# A nanobody against bacterial holo-[acyl-carrier-protein] synthase

The site on bacterial holo-[acyl-carrier-protein] synthase posed a problem of mixed chemistry. Its helices presented leucines and phenylalanines among arginines, a lysine and several acidic residues, while an adjoining glycine-rich loop offered a tryptophan and little else besides backbone. A binder had to cover the nonpolar surface without stranding the polar groups around it.

Target sequence: MIVGMGIDIVEVARVEALWRENPEAFTRRAFTDIEITYCTGRERPAQHLAARFAVKEAALKALGTGWAQGLGLRDVEVLRDEAGKPSLRLLGAAKTRADALGVTATHVSLSHTEHYACATVILEVR

Starting nanobody: QVQLVESGGGLVQPGGSLRLSCAASGSTISFYAMGWYRQAPGEQRESVASMNFLGGTEYADSVKGRFTISRDNAKNTVALQMNSLKPEDTAVYYCHALDLDGTRSSNYWGQGTQVTVSS

Modelled complex:
């Protein structure tokens, strides 16, 4: 049973501009060390950062808590499984909220072009 | 660390417009998620509009198409343009800032400004 779903679209240029202006402050507020290491190791880091930002926004929408509930962007971590497929780890307040909803499975898909990144997140109770 | 002061509330007839402003001091709002909330008497405070620090916006269903949130990081301000106002929009409106630094979050609220929609 699906108990939450979210989608988000992010302009790569906005991510690149903010990252260029304040690289350390931007990355520390939104991304975990795992995510930073992966994204900055890519040819075009801004596209990968934007995709992960879109995942985080989609996940927060899927949880349905709004911004005022103390959830942080670093509470949603984008990982890769053994096959290289994106997967989702919920931490801290996001994990607590998901557990309260009875979430037992998460699904994530993301894609990007030179100009845009998008992501969708589905939360399930199995 | 951030202090928020709302202005622009008042009495307006149904169908009218108001523009709320929120001036921030003590810190820049560049990396804050900013929002507007409202609370009518006897009700819980509810989110009206929000904007993440990359400019992505969310609106309550009841205000979509009528309200617009905007921010000006250079002036350290956030605004809410409210059009086609209805009696149901009567509430105290609060500016909200959310700092998502690290694994902690900090909420900051203004004192509120009254909006009354009545004929």
């Amino acid at each position: 049973m699906i108990v939450g779903m979210g989608i988000d679209i992010v302009e790569v240029a906005r991510v690149e501009a903010l990252w260029r202006e304040n690289p350390e402050a931007f990355t520390r507020r939104a991304f975990t060390d795992i995510e930073i290491t992966y994204c900055t190791g890519r040819e075009r880091p801004a596209q990968h950062l934007a995709a992960r930002f879109a995942v985080k926004e989609a996940a927060l929408k899927a949880l349905g808590t709004g911004w005022a509930q103390g959830l942080g962007l670093r509470d949603v971590e984008v990982l890769r499984d053994e096959a290289g497929k994106p997967s989702l780890r919920l931490l801290g307040a996001a994990k607590t909220r998901a557990d309260a909803l009875g979430v037992t499975a998460t699904h994530v898909s993301l894609s990007h072009t030179e100009h845009y990144a998008c992501a969708t997140v589905i939360l399930e109770v199995r | 660390q951030v202090q928020l002061v709302e202005s622009g509330g008042g009495l307006v007839q149904p169908g009218g417009s108001l523009r709320l402003s929120c001036a921030a001091s003590g810190s820049t709002i560049s990396f804050y998620a900013m929002g507007w909330y409202r609370q009518a008497p006897g009700e819980q405070r509810e989110s009206v509009a929000s904007m993440n620090f990359l400019g992505g916006t969310e609106y309550a269903d009841s205000v979509k198409g009528r309200f617009t949130i905007s921010r000006d990081n250079a002036k350290n301000t956030v605004a809410l343009q409210m059009n086609s106002l209805k009696p149901e929009d009567t509430a105290v409106y609060y500016c909200h800032a959310l700092d998502l630094d690290g694994t902690r979050s900090s909420n900051y609220w203004g004192q509120g400004t009254q909006v009354t929609v009545s004929s």

All structures and binding outcomes here were computational estimates, and none was measured. Residues are numbered sequentially along each chain, not by an antibody scheme. Every mutation was in the nanobody, and each variant was compared with its parent, the best design up to that point.

In the starting model, the nanobody's Phe31 in CDR1 and Phe53 and Leu54 in CDR2 covered a helical patch that included the target's Leu18, Phe26 and its own Phe53. Nanobody residues Glu58 and Asp99 formed salt bridges with target Lys61 and Arg29, respectively, and CDR3 reached across to the glycine-rich loop.

## CDR1 and the CDR3 backbone

With p.Ala33Thr in CDR1, predicted affinity rose. Neither alanine nor threonine made a steady target contact, so the effect was presumably indirect. In CDR3, Gly102 gained a backbone hydrogen bond with target Arg29, Asp101 settled against the same arginine, and Ser105 bonded to the backbone of target Leu71, while CDR2's Asn52 left target Phe53. This variant became the parent.

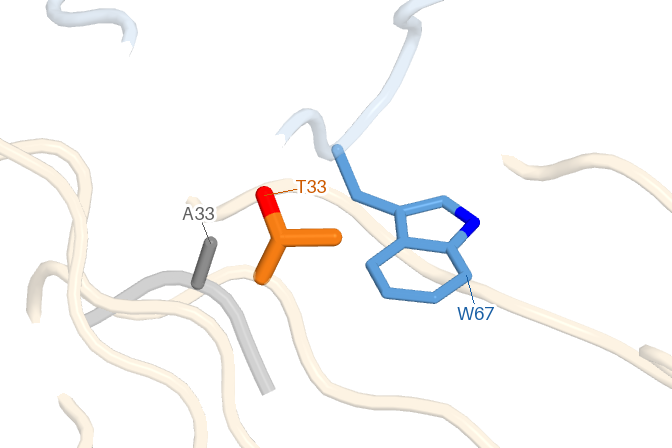
The p.Ala33Thr site near target Trp67, with the old side chain in gray, the new one in orange and target residues in blue. The close-ups each come from a single predicted structure, whose polar contacts are dashed; some don't hold up in repeat predictions, and the text doesn't count them.

The CDR3 variant p.Gly102Ile scored far below the parent. The glycine had made backbone-to-backbone hydrogen bonds with target Arg29, Leu73 and Arg74, and with isoleucine the complex could not be modelled reliably. Such a close approach of main chains probably left little room for a side chain.

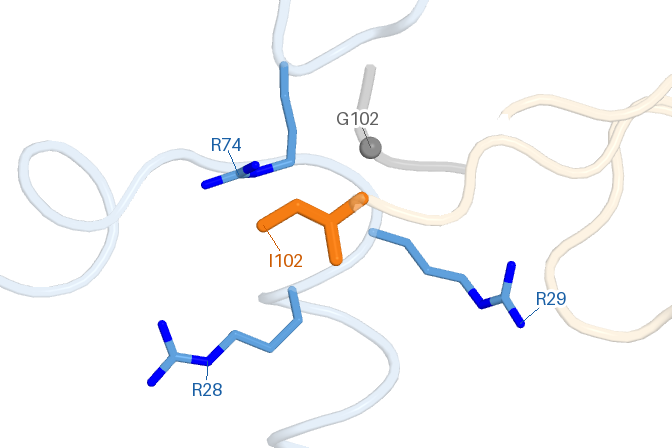
The p.Gly102Ile site with target Arg28, Arg29 and Arg74.

Predicted affinity also fell sharply with p.Gly102Val, which again gave no dependable binding geometry. Valine is one carbon smaller than isoleucine, but both branch close to the backbone and exclude conformations open to glycine.

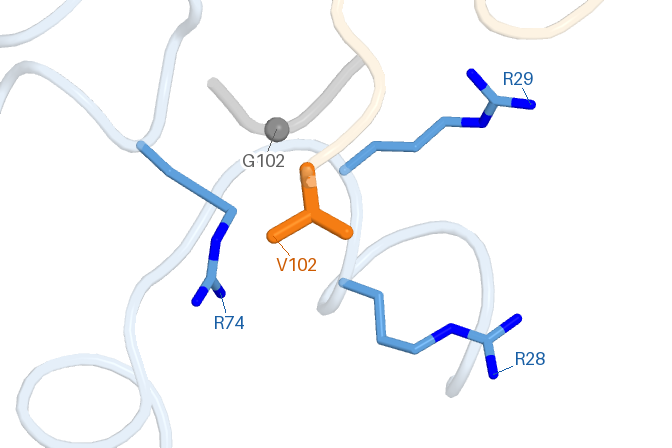
The p.Gly102Val site with target Arg28, Arg29 and Arg74.

Further along CDR3, p.Ser105Arg scored below the parent. Serine had hydrogen-bonded to the backbone of target Gly70 and Leu71, whereas arginine bonded to that of Gln69 and lay against Gly70. The nanobody's Gly102 also lost its bonds to target Arg29 and Leu73, despite gains elsewhere such as Ser50 reaching target Trp67. The short hydroxyl side chain seemed better suited to holding CDR3 close.

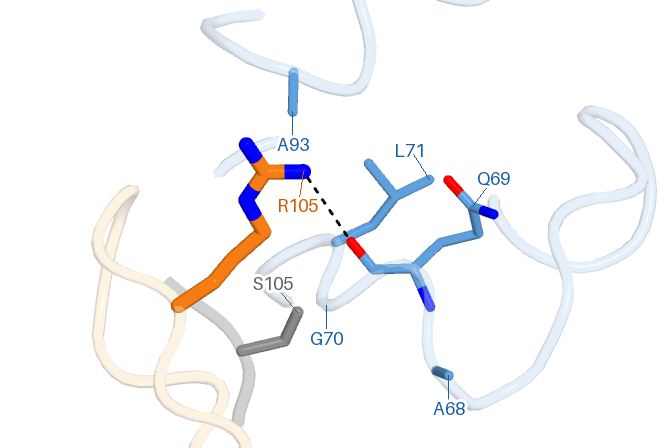
The p.Ser105Arg site beside target Ala68, Gln69, Gly70 and Leu71.

The mutation p.Gly102Gln brought a large fall in predicted affinity. Glutamine only grazed target Arg74, the glycine's backbone bonds were gone, and nanobody Ser105 lost its hold on target Gly70 and Leu71. Since glutamine is polar and unbranched near the backbone, the trouble at 102 appeared to go beyond branching or hydrophobicity.

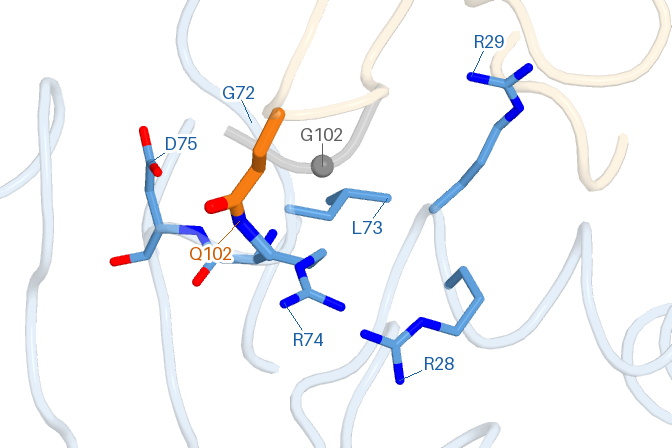
The p.Gly102Gln site with target Arg28, Arg29, Leu73 and Arg74.

## CDR2 and the edges of CDR3

The pair p.Leu54Ile/p.Asp101Arg, in CDR2 and CDR3, scored far below the parent. Leu54 had rested against target Arg14, Val15, Leu18 and Phe53, and Asp101 against target Arg29, but the variant could not be placed with confidence. An arginine facing another arginine was a plausible liability, as was the altered shape at 54, and the two could not be separated.

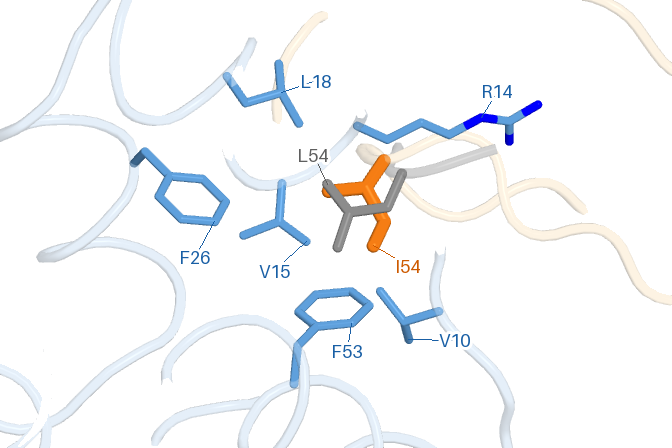
The p.Leu54Ile site with target Arg14, Val15, Leu18 and Phe53.

Predicted affinity dropped steeply for p.Thr103Ile in CDR3. Threonine had only brushed target Gly70, Gly72, Arg74 and Asp75, while isoleucine pressed against the last two, and nanobody Asn107 lost contact with target Trp67. The closer contact may have been costly because it put hydrocarbon against charged groups that need water or polar partners.

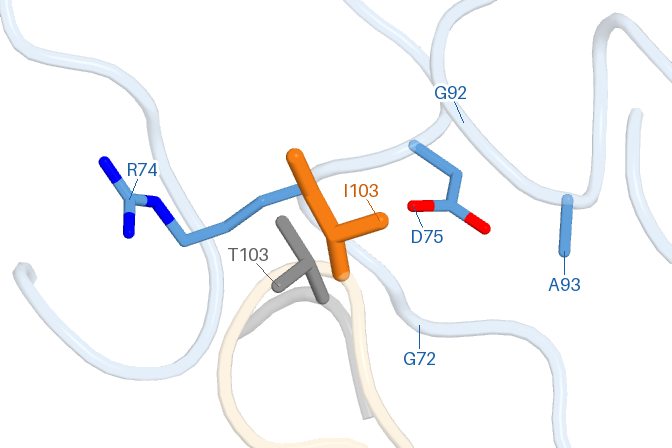
The p.Thr103Ile site with target Gly72, Arg74 and Asp75.

Near the end of CDR3, p.Asn107Leu lowered predicted affinity. Asparagine had lain against target Trp67, but leucine made only a glancing contact with target Gln69, and the nanobody's framework Tyr37 also parted from the tryptophan. Added hydrophobicity thus brought no better coverage of the indole ring.

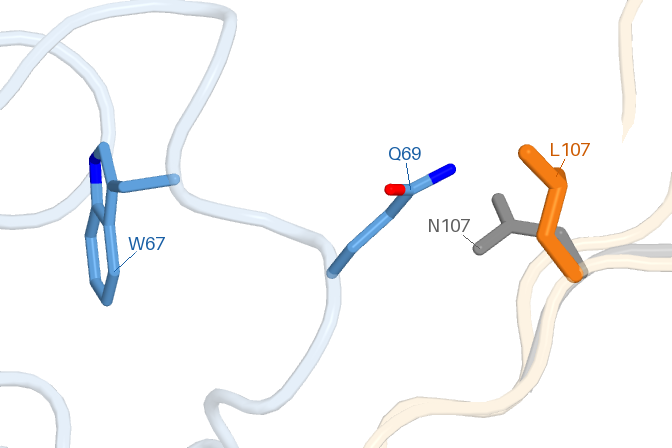
The p.Asn107Leu site with target Trp67 and Gln69.

## The helical patch and the neighbouring loop

In CDR2, p.Asn52Thr/p.Phe53Arg scored far below the parent, and no reliable complex emerged. Asn52 had been only loosely associated with target Phe53 and Glu57. The nanobody's Phe53, however, had nestled among target Leu18, Phe26, Phe53 and Leu73, with a backbone hydrogen bond to Arg14. Putting a charge into that nonpolar cluster was the likelier cause, though neither mutation was tested alone.

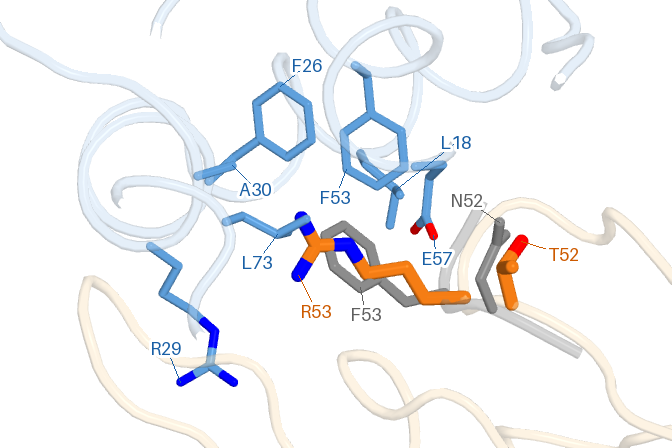
The p.Asn52Thr/p.Phe53Arg sites with target Leu18, Phe26, Phe53, Glu57 and Leu73.

For p.Phe31Gly/p.Leu54Lys, spanning CDR1 and CDR2, predicted affinity fell heavily and the binding mode became uncertain. Glycine removed the ring that had covered target Leu18, Ala25, Phe26 and Arg29. Lysine brought a positive charge to a position bordered by target Val15, Leu18, Phe53 and the positive Arg14. Either change could have undermined the patch.

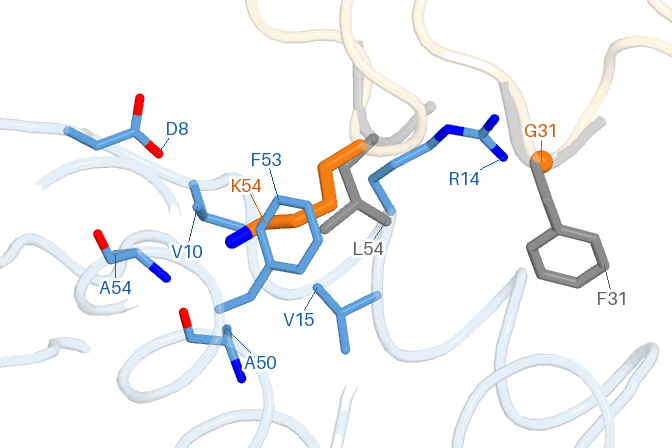
The p.Phe31Gly/p.Leu54Lys variant laid onto the parent's pose, with target Arg14, Val15 and Phe53.

The CDR3 mutation p.Leu100Trp scored below the parent. Leucine had contacted target Leu73, whereas tryptophan lay against Gly72 and the nanobody shifted position. Its Asn52 and Glu58 gained contacts with target Glu57 and Trp67, respectively, but Tyr37 left target Trp67 and Asp101 left target Arg29. The indole may have been too bulky for the original arrangement.

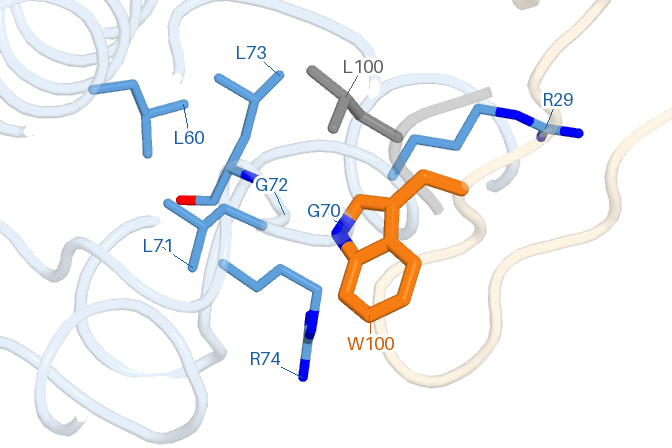
The p.Leu100Trp site with target Arg29, Leu60, Gly72 and Leu73.

Back in CDR2, p.Leu54Val raised predicted affinity. Valine kept the contacts with target Val15, Leu18 and Phe53 but gave up Arg14, and nanobody Phe31 lost contact with target Leu18. These losses did not explain the gain, although a compact side chain may simply have fitted more easily. Val54 was carried forward alongside Thr33.

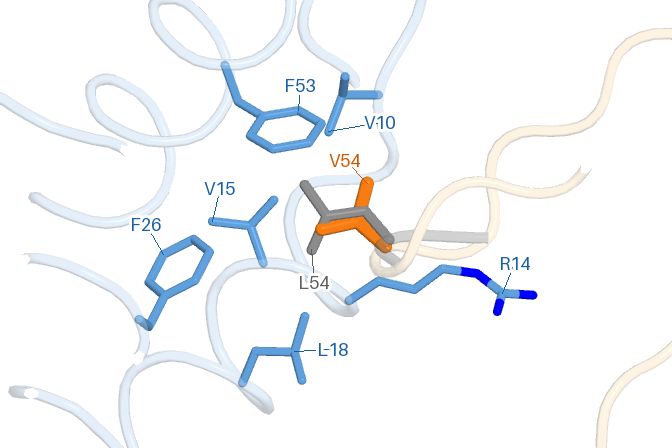
The p.Leu54Val site with target Arg14, Val15, Leu18 and Phe53.

The CDR3 pair p.Leu100Phe/p.Thr103Ser scored above this new parent. Phenylalanine retained the leucine's backbone hydrogen bond to target Arg29 and its contact with Leu73, and also reached target Leu60, Ala68 and Gly72. Serine stayed at the margin, much as threonine had. Nanobody Asp101 and Ser105 lost some packing, against target Arg29 and Gly70, respectively. The broader nonpolar contact at 100 was an attractive explanation, though this pair alone could not establish it. Both mutations were kept.

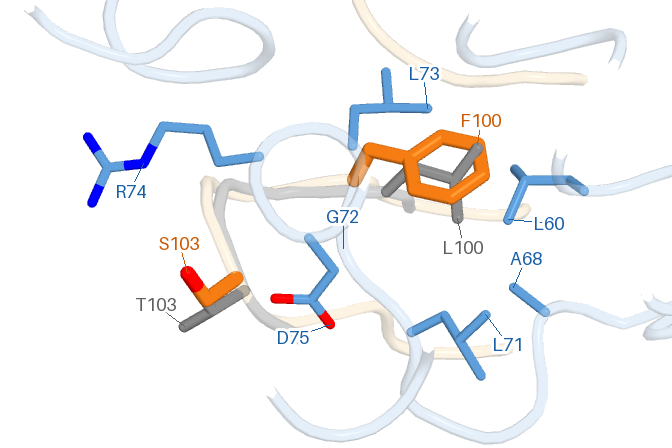
The p.Leu100Phe/p.Thr103Ser sites with target Leu60, Ala68, Gly72, Leu73, Arg74 and Asp75.

The reversion p.Ser103Thr left predicted affinity essentially unchanged. Both residues skimmed the same stretch of the target, between Gly70 and Asp75, although nanobody Tyr37 lost a hydrogen bond to target Trp67. This assigned the preceding gain to Phe100, whose single ring apparently filled the space better than leucine without the bulk of tryptophan. The parent retained Ser103.

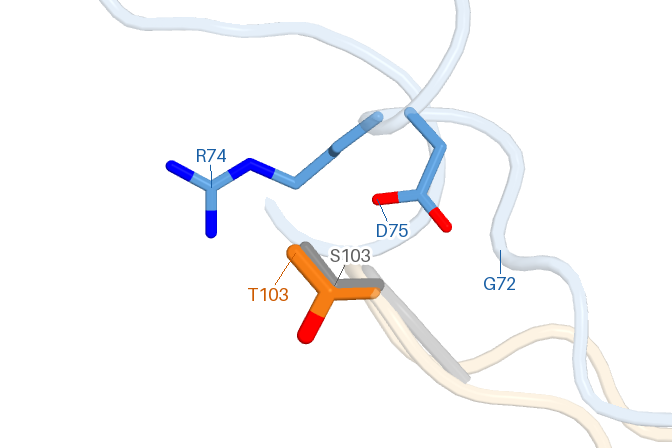
The p.Ser103Thr site with target Gly72, Arg74 and Asp75.

## The CDR2 rim

The variant p.Gly55Gln scored about level with the parent. Glycine had scarcely reached target Arg14, while glutamine lay along it and made a hydrogen bond. At an exposed rim, such a bond may only repay the cost of displacing water and ordering flexible side chains. The mutation was not carried forward.

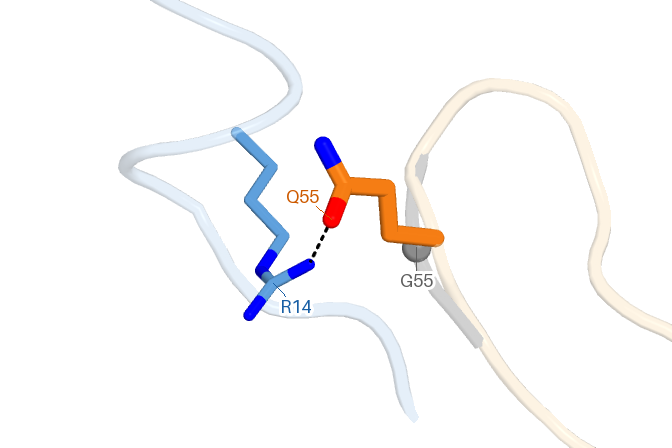
The p.Gly55Gln site with target Arg14.

Predicted affinity fell with p.Glu58Pro. Glutamate had formed a salt bridge with target Lys61 while sitting near the like-charged target Asp8, and proline made no lasting contact. The bridge may have been worth more than the repulsion cost, although proline could also have disturbed the CDR2 backbone.

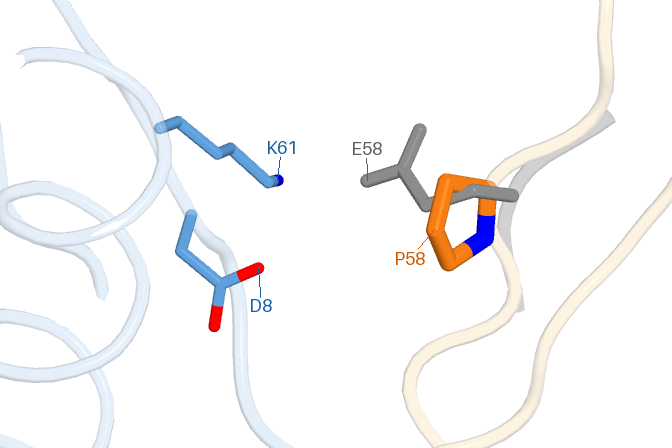
The p.Glu58Pro site with target Asp8 and Lys61.

## The base and tip of CDR3

With p.Leu98Ala, the design scored far below the parent. Leucine had sat against target Ala68, while alanine made only faint contact with Trp67. The nanobody's Thr33 and Phe100 now met that tryptophan, but Tyr37 lost both its packing and its hydrogen bond there, and Phe100 withdrew from target Leu60. Leu98 therefore seemed to support its neighbours as well as making its own contact.

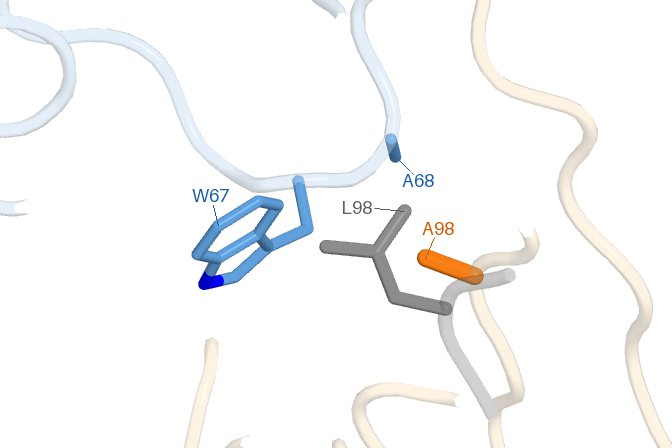
The p.Leu98Ala site with target Trp67 and Ala68.

The mutation p.Gly102Tyr cut predicted affinity severely. Tyrosine lay against target Arg28 and hydrogen-bonded to it, but the glycine's backbone bonds to target Arg29, Leu73 and Arg74 disappeared. Nanobody Leu98 and Phe100 both lost target Ala68. A new side-chain interaction apparently could not replace the close seating of the loop.

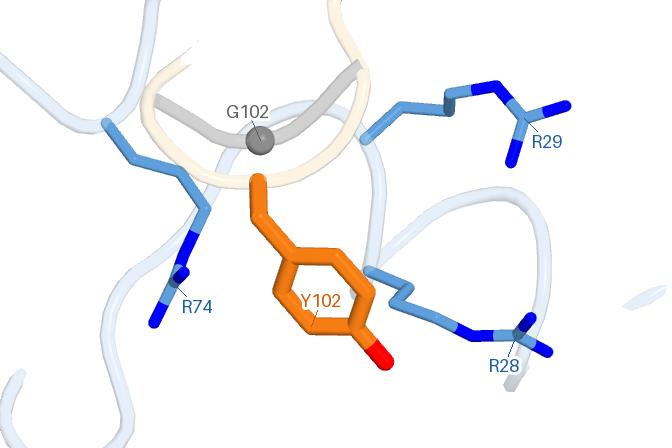
The p.Gly102Tyr site with target Arg28, Arg29 and Arg74.

## What the target wants from a binder

The best design carried p.Ala33Thr/p.Leu54Val/p.Leu100Phe/p.Thr103Ser. It scored far above the starting nanobody, with a modelled interface of moderate confidence.

Final nanobody: QVQLVESGGGLVQPGGSLRLSCAASGSTISFYTMGWYRQAPGEQRESVASMNFVGGTEYADSVKGRFTISRDNAKNTVALQMNSLKPEDTAVYYCHALDFDGSRSSNYWGQGTQVTVSS

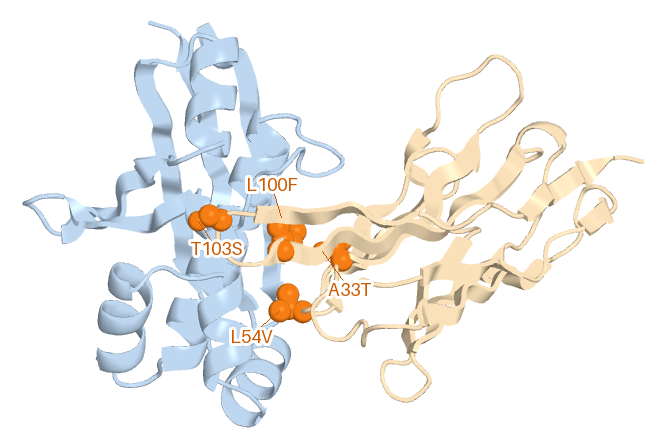
The whole final complex, with the target in pale blue, the nanobody in pale orange and side chains that differ from the start as orange spheres.

The predictions favored nonpolar side chains of the right size in two areas. On the helical patch around target Leu18 and Phe26, the binder used Phe31, Phe53 and Val54, although the two phenylalanines were only ever changed together with other residues. Near target Leu60, Ala68 and Leu73, it did best with the bulk of leucine at 98 and with phenylalanine at 100, in preference to leucine or tryptophan.

The models also favored keeping CDR3 close to the target's backbone, with glycine at binder position 102, serine at 105 and a small hydroxyl-bearing residue at 103. The binder's Tyr37, Asn107 and Trp109 gathered around target Trp67, and Thr33 appeared to help indirectly. Its acidic Glu58, Asp99 and Asp101 paired with target Lys61, Arg29 and Arg28, respectively.

The predictions argued against every side chain tried at 102, a larger hydrophobic residue at 103, arginine at 105, leucine at 107, proline at 58 and trimming 98 to alanine. More tentatively, they argued against bringing positive charge to the nonpolar patch or the arginines beside it.